# Mutating a nanobody against a type VI secretion system protein

The target is a type VI secretion system domain-containing protein from Gammaproteobacteria, possibly a single domain of it.

Target sequence: QRQADLAAEAAACCAEQGLGAALSLLDERIRRLKEPRERFCAELVLADLLAEEGMKALAAQHYQHLWQESERLGLMQWEPGMVSRLERLGASRRK

Starting nanobody, numbered sequentially rather than by an antibody scheme: QVQLQESGGGLVQPGGSLRLSCAASGTSYDIPIMGWYRQAPGKERELVASITTGGNTNYAESVEGRFTISRDNVKNTLYLQMNSLKPEDTAMYYCRDEIRESWGQGTQVTVSS

Predicted starting complex, target first:
């Protein structure tokens, strides 16, 4: 919903202005978000963009951080599919 | 094109500290994301830490809690504060502009027991 809207905005920015501009947009949005779950979702959009653009090491590092955050925030109870995905994506980079 | 120059490496005892710097210059303005990498002899270069313009940081598990990445956006300078150094931290350390995929020449860190 808001995550999907942000992802679409970042993708459009990336296509129109390049990866650097899209990352700057996302970074600015993340900085303004104070609610931890909103920030988590925005950071996930950033990690997904890095992965889509082929920046595997950066993406994996971001996914591992998000996996750790998902445990701290208790997201397994309401977002178990997302938590499982993050675990795979972070763990695969470490190998 | 952006030019990157690392400094601050050296020989240090286990448990010691070092602060690495990476000066970015050229036609660059803001660099949206930068990283520190390291490469020990016989090993692949690995991502140690990364930071965005807004201060969103991420670390490899092996250095989390001991290393701190930071940046001065006015000077376009990237830093890596390295505390509680261990012999396994011995490596050549490189900074990188992740967007332009530009590398510095590296600075050697040797932790000798």
């Amino acid at each position: 919903q808001r995550q999907a809207d942000l992802a679409a905005e970042a993708a459009a920015c990336c296509a129109e202005q390049g990866l650097g501009a899209a990352l700057s947009l996302l970074d600015e949005r993340i900085r303004r978000l104070k609610e931890p779950r909103e920030r988590f979702c925005a950071e996930l959009v950033l990690a997904d963009l890095l992965a889509e653009e082929g920046m595997k090491a950066l993406a994996a590092q971001h996914y591992q951080h998000l996996w750790q955050e998902s445990e701290r925030l208790g997201l397994m109870q309401w977002e178990p599919g997302m938590v499982s995905r993050l675990e795979r994506l972070g763990a695969s980079r470490r190998k | 094109q952006v030019q990157l120059q690392e400094s601050g490496g050296g020989l240090v005892q286990p448990g010691g500290s070092l602060r690495l710097s990476c000066a970015a210059s050229g036609t660059s303005y803001d660099i949206p994301i930068m990283g520190w990498y390291r490469q020990a002899p016989g090993k692949e270069r690995e991502l140690v830490a990364s930071i965005t313009t807004g201060g969103n940081t991420n670390y490899a598990e092996s250095v989390e809690g001991r290393f701190t990445i930071s940046r001065d956006n006015v000077k376009n300078t990237l830093y890596l504060q390295m505390n509680s150094l261990k012999p396994e931290d011995t490596a050549m350390y490189y900074c990188r502009d992740e967007i332009r995929e530009s590398w510095g020449q590296g600075t050697q860190v040797t932790v000798s027991s």

All structures and outcomes here are computed, and none has been tested by experiment.

## E98R

The nanobody's Glu98, in CDR3, rests against the target's Leu58. What happens if its charge is reversed?

Result: The candidate ranks far lower. It has no reliable pose, so contacts cannot explain the drop.

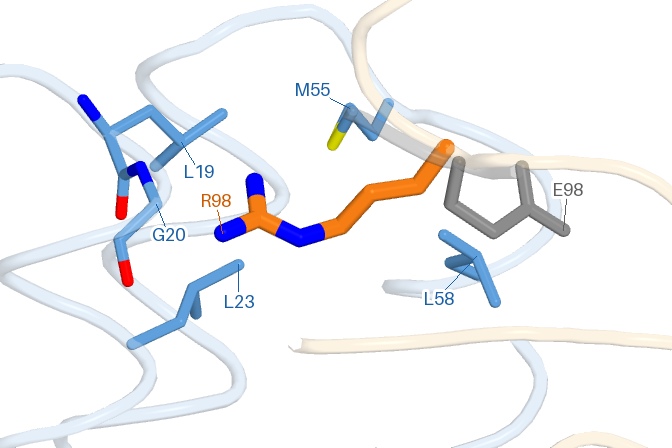
E98R overlaid on the earlier pose near target Leu19, Leu23 and Leu58, with the old side chain gray, the new one orange and target residues blue. In every panel, a dashed line is a polar contact in that particular model; a bond that most other predictions lack is treated as absent in the text.

## I33H

Ile33, in the binder's CDR1, also leans on target Leu58. Can histidine do the same job?

Result: The mutation is predicted to weaken binding greatly. No dependable pose emerges; a polar ring may be a poor partner for leucine.

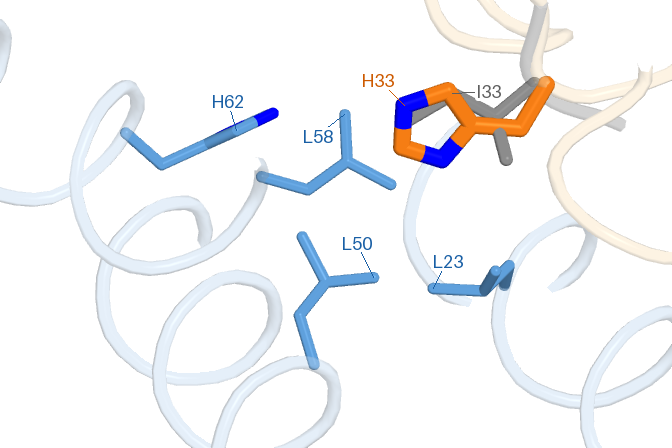
I33H overlaid on the earlier pose, with target Leu23, Leu50, Leu58 and His62.

## N56K

The binder's Asn56, in CDR2, grazes target Asp27, Ile30 and Glu43. How does lysine fare near those two acids?

Result: It ranks worse. The pose becomes uncertain and the cause is unclear, but nearby opposite charges evidently do not guarantee a gain.

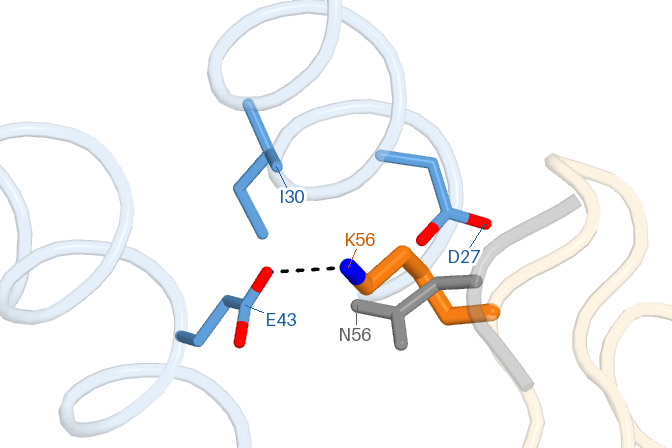
N56K with target Asp27, Ile30 and Glu43.

## N58T

In CDR2, binder Asn58 lies against target Gln61, His62 and His65 and hydrogen-bonds to His62. What does the shorter, branched threonine do?

Result: This candidate ranks far higher and becomes the working design. Thr58 hydrogen-bonds to target Gln61 through both side chain and backbone, while still touching His62. Binder Ser50 loses its bond to Gln61, but Ala60 gains one through its backbone. Threonine probably lets this stretch of the nanobody settle around the glutamine.

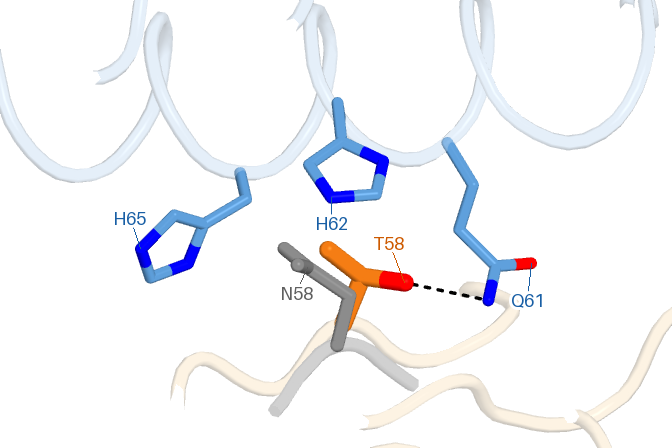
N58T with target Gln61, His62 and His65.

## T52I + Y59M

Binder Thr52 touches and hydrogen-bonds to target Asp27, while Tyr59 skims target Gln61 and Gln64. Do two nonpolar replacements suit CDR2?

Result: The pair is inferior by the score. Ile52 contacts target Leu23, Asp27 and Leu46 without the hydrogen bond, and Met59 only brushes Gln61. Binder Thr58 and Ala60 lose their backbone bonds to Gln61, which may outweigh the added packing.

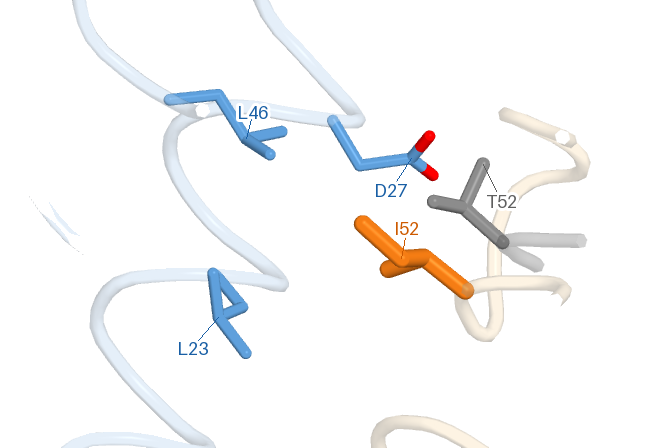
T52I with target Leu23, Asp27 and Leu46.

## S50M + T58V

The binder's Ser50 sits at the fringe of target Leu58, Gln61 and His62, and Thr58 bonds to Gln61. What if both hydroxyls give way to nonpolar groups?

Result: The candidate ranks much worse, with no convincing pose. Valine has threonine's shape but cannot make its side-chain hydrogen bond, and methionine may crowd the site. Either could be responsible.

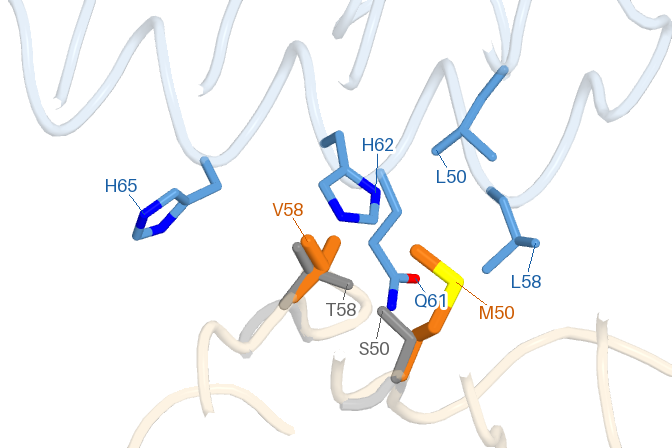
S50M + T58V overlaid on the earlier pose, with target Leu50, Leu58, Gln61 and His62.

## T52L + T57A

Binder Thr52 still bonds to target Asp27, and Thr57 makes glancing contact with target His65. How do leucine and alanine compare?

Result: Together they are predicted to strengthen binding, and both enter the working design. Leu52 lies against target Leu46, while Ala57 has no lasting contact. Leucine's hydrophobic fit is a plausible reason, though isoleucine also reached Leu46 and the alanine may contribute.

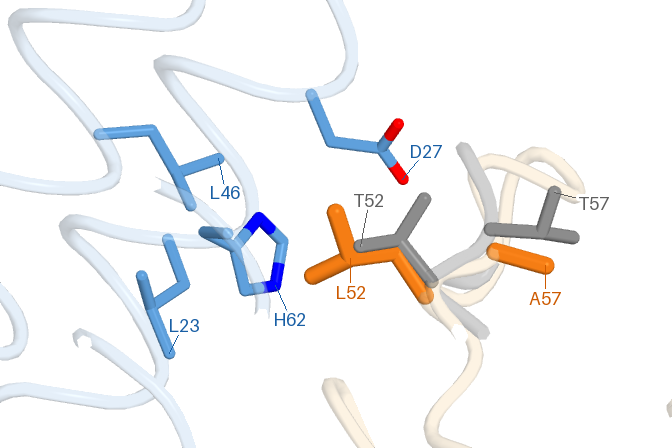
T52L + T57A with target Leu23, Asp27, Leu46 and His62.

## Y29E + N56L

Tyr29, in the binder's CDR1, makes no consistent target contact, and Asn56 just reaches target Ile30 and Glu43. What comes of an acid at the first and leucine at the second?

Result: The candidate is superior by the score, and both mutations are carried forward. Glu29 stays clear of the target, while Leu56 nestles against Glu43 and His62. That packing may explain the gain, but neither mutation is tested alone.

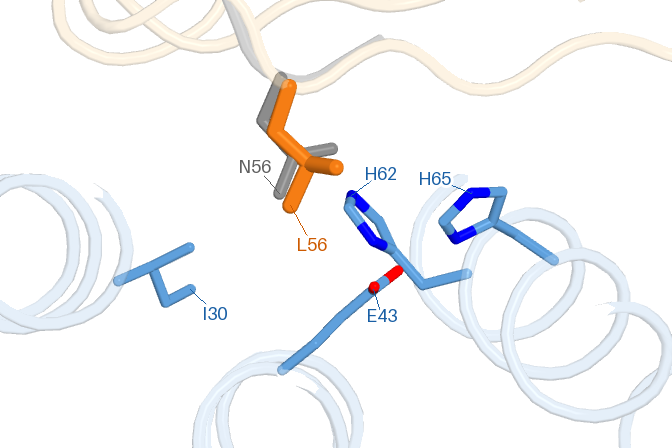
N56L with target Ile30, Glu43, His62 and His65.

## T58N

Binder Thr58 now bonds to target Gln61 and also touches His62 and His65. With its neighbours changed, how does the original asparagine do?

Result: It ranks lower. Asn58 hydrogen-bonds to target Glu43 and His62 instead of Gln61, and binder Ala60 loses its backbone bond to Gln61. The choice of partner seems to matter more than simply making hydrogen bonds.

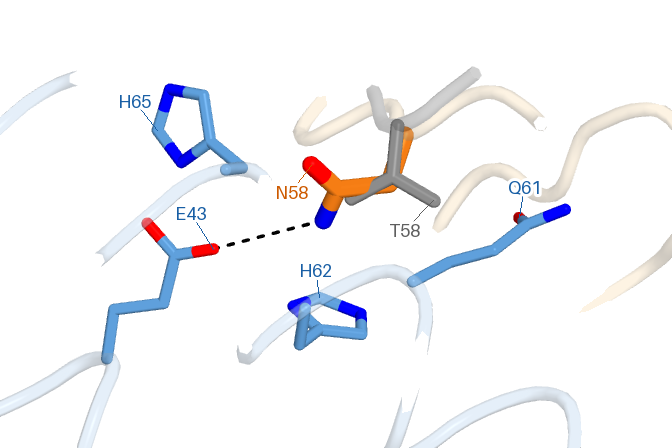
T58N with target Glu43, Gln61, His62 and His65.

## L52K

The binder's Leu52 sits against target Asp27 and Leu46. With an acid on one side and a leucine on the other, is lysine a match?

Result: Predicted binding is far weaker. Lys52 keeps both contacts and hydrogen-bonds to target His62, but forms no salt bridge with Asp27. Binder Thr53 and Ala60 lose their backbone bonds to Asp27 and Gln61, although Leu47 gains one to Gln61, and Leu56 leaves His62. A partly buried charge may be unsettling CDR2.

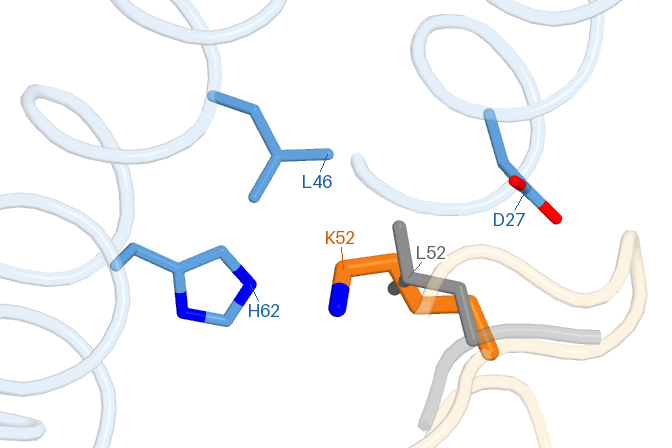
L52K with target Asp27, Leu46 and His62.

## I33L + T53V

Binder Ile33 contacts target Leu58, and Thr53 bonds through its backbone to target Asp27. Do these conservative swaps matter?

Result: The candidate ranks about level, and the working design stands. Leu33 touches both Leu23 and Leu58 of the target. Val53 keeps the bond to Asp27, which needs no side-chain hydroxyl.

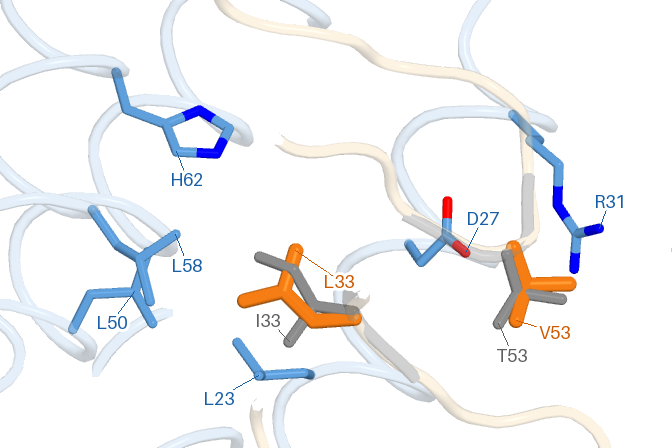
I33L + T53V with target Leu23, Asp27, Arg31 and Leu58.

## L52I + Y59F

Binder Leu52 meets target Asp27 and Leu46, and the backbone of Tyr59 now bonds to target Gln64. What follows from moving a branch and removing a hydroxyl?

Result: The pair ranks worse. Ile52 keeps the same partners, but binder Thr53 loses its bond to Asp27, and Phe59 merely grazes Gln61. Isoleucine's branch near the backbone may shift the loop, though phenylalanine could share the blame.

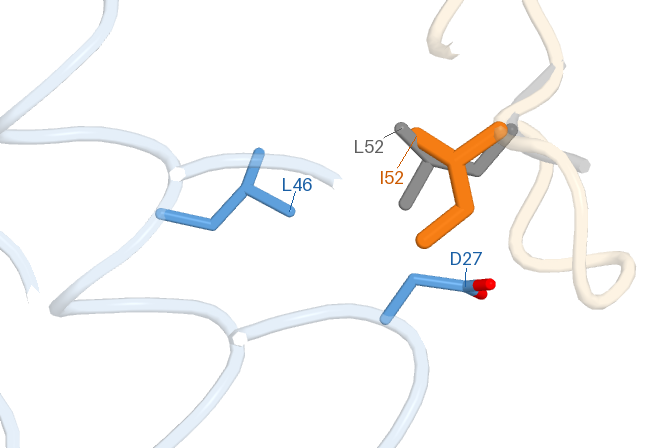
L52I with target Asp27 and Leu46.

## S50Y + T58N

Binder Ser50 hardly reaches target Leu58, Gln61 and His62, while Thr58 bonds to Gln61. How does a large ring combine with asparagine?

Result: The combination is inferior by the score. Tyr50 contacts target Leu50, Leu58 and His62, bonding to the last, and Asn58 this time bonds to Gln61. However, binder Leu56 leaves Glu43 and His62 for Ile30, and binder Glu61 loses a salt bridge with target Arg94. Since T58N alone also ranks lower, tyrosine need not be the cause.

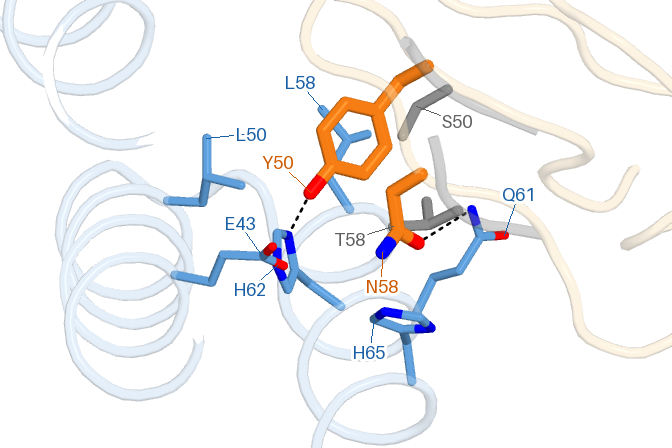
S50Y + T58N with target Glu43, Leu50, Leu58, Gln61 and His62.

## Y59M

Binder Tyr59 bonds to target Gln64 through its backbone. What does methionine do on its own?

Result: Predicted binding is essentially unchanged, and Tyr59 stays. Met59 only skims target Gln61, but binder Glu61 picks up a bond to Gln64, perhaps compensating. This hints that isoleucine drove the drop in T52I + Y59M, although the working design differed then.

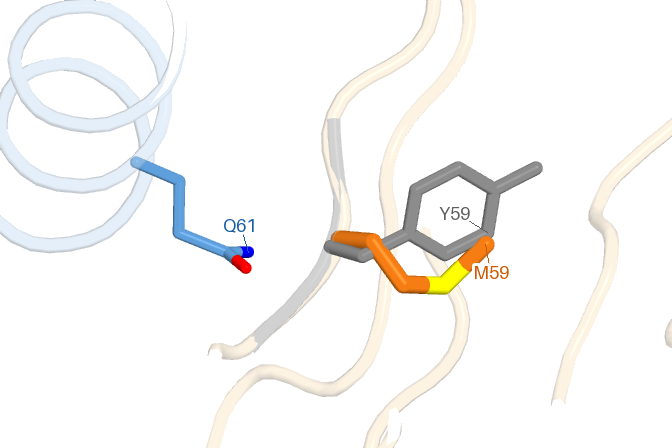
Y59M with target Gln61.

## I33N + T58L

Binder Ile33 rests on target Leu58, and Thr58 bonds to target Gln61. What if the nonpolar position turns polar and the polar one nonpolar?

Result: The candidate ranks far lower and has no trustworthy pose. Asparagine may pack poorly on leucine, and leucine's side chain cannot hydrogen-bond to glutamine, but the two effects cannot be separated.

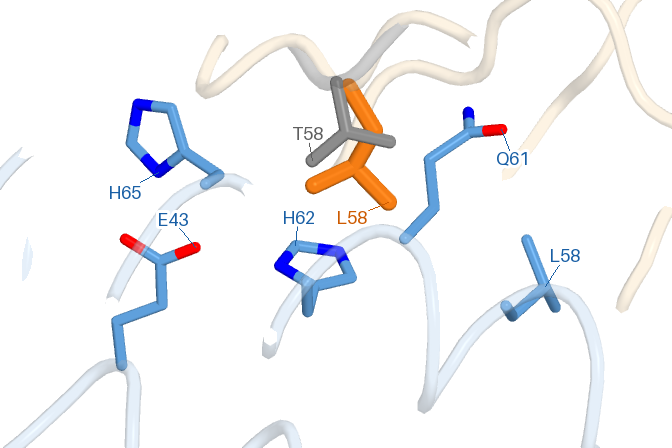
T58L overlaid on the earlier pose, with target Glu43, Leu58, Gln61, His62 and His65.

## I33R + T58S

Binder Ile33 touches target Leu58, while Thr58 lies along target Gln61, His62 and His65. How do a long, charged side chain and a smaller hydroxyl-bearing one fare?

Result: They are predicted to weaken binding. Arg33 contacts target Leu23 and Leu58 and bonds to His62; Ser58 keeps the Gln61 bond but no longer packs on His65. Backbone bonding to Gln61 shifts from binder Ala60 to Leu47 and Tyr59, binder Leu52 trades Leu46 for Leu23, and binder Glu64 loses its bond to target Gln68. Either mutation could drive this rearrangement.

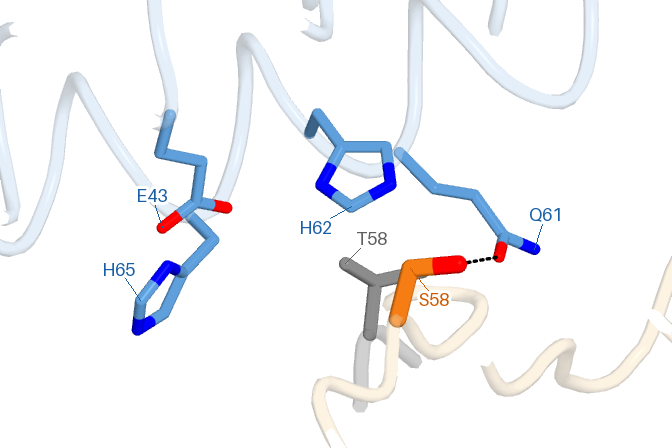
T58S with target Glu43, Gln61, His62 and His65.

## The final design and what the target favors

The best design carries Y29E + T52L + N56L + T57A + N58T. It ranks far higher than the start, and its interface is predicted with confidence.

Final sequence: QVQLQESGGGLVQPGGSLRLSCAASGTSEDIPIMGWYRQAPGKERELVASILTGGLATYAESVEGRFTISRDNVKNTLYLQMNSLKPEDTAMYYCRDEIRESWGQGTQVTVSS

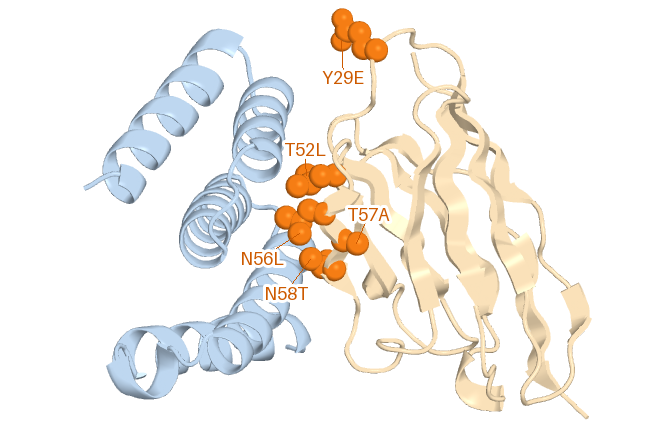
The final complex, with the target pale blue, the binder pale orange and the side chains that differ from the start as orange spheres.

The predictions favor a binder that grips the target's helices mainly through CDR2 and the neighbouring framework. The clearest preference is threonine at binder position 58, hydrogen-bonded to target Gln61 with support from the Ala60 backbone. Leucines at binder positions 52 and 56, each introduced alongside another mutation, cover target Asp27 and Leu46, and Glu43 and His62, respectively. The backbones of binder Thr53 and Gly54 bond to Asp27.

Binder Ile33, Leu47 and Glu98 surround target Leu58, and position 33 appears to need an aliphatic side chain, either isoleucine or leucine. Binder Pro32 and Ile99 cover target Gly20. In the framework, Glu61 pairs with target Arg94 and Glu64 bonds to target Gln68, though neither is mutated here. Position 53 appears to tolerate valine, and 59 tolerates methionine.

The predictions argue against lysine at binder positions 52 and 56, arginine at 98, histidine at 33 and asparagine at 58. Less certainly, because the mutations come in pairs, they disfavor isoleucine at 52, other polar residues at 33, bulk at 50, and valine, leucine or serine at 58. Extra contacts tend not to help when the existing bonds to target Gln61 and Asp27 are disturbed.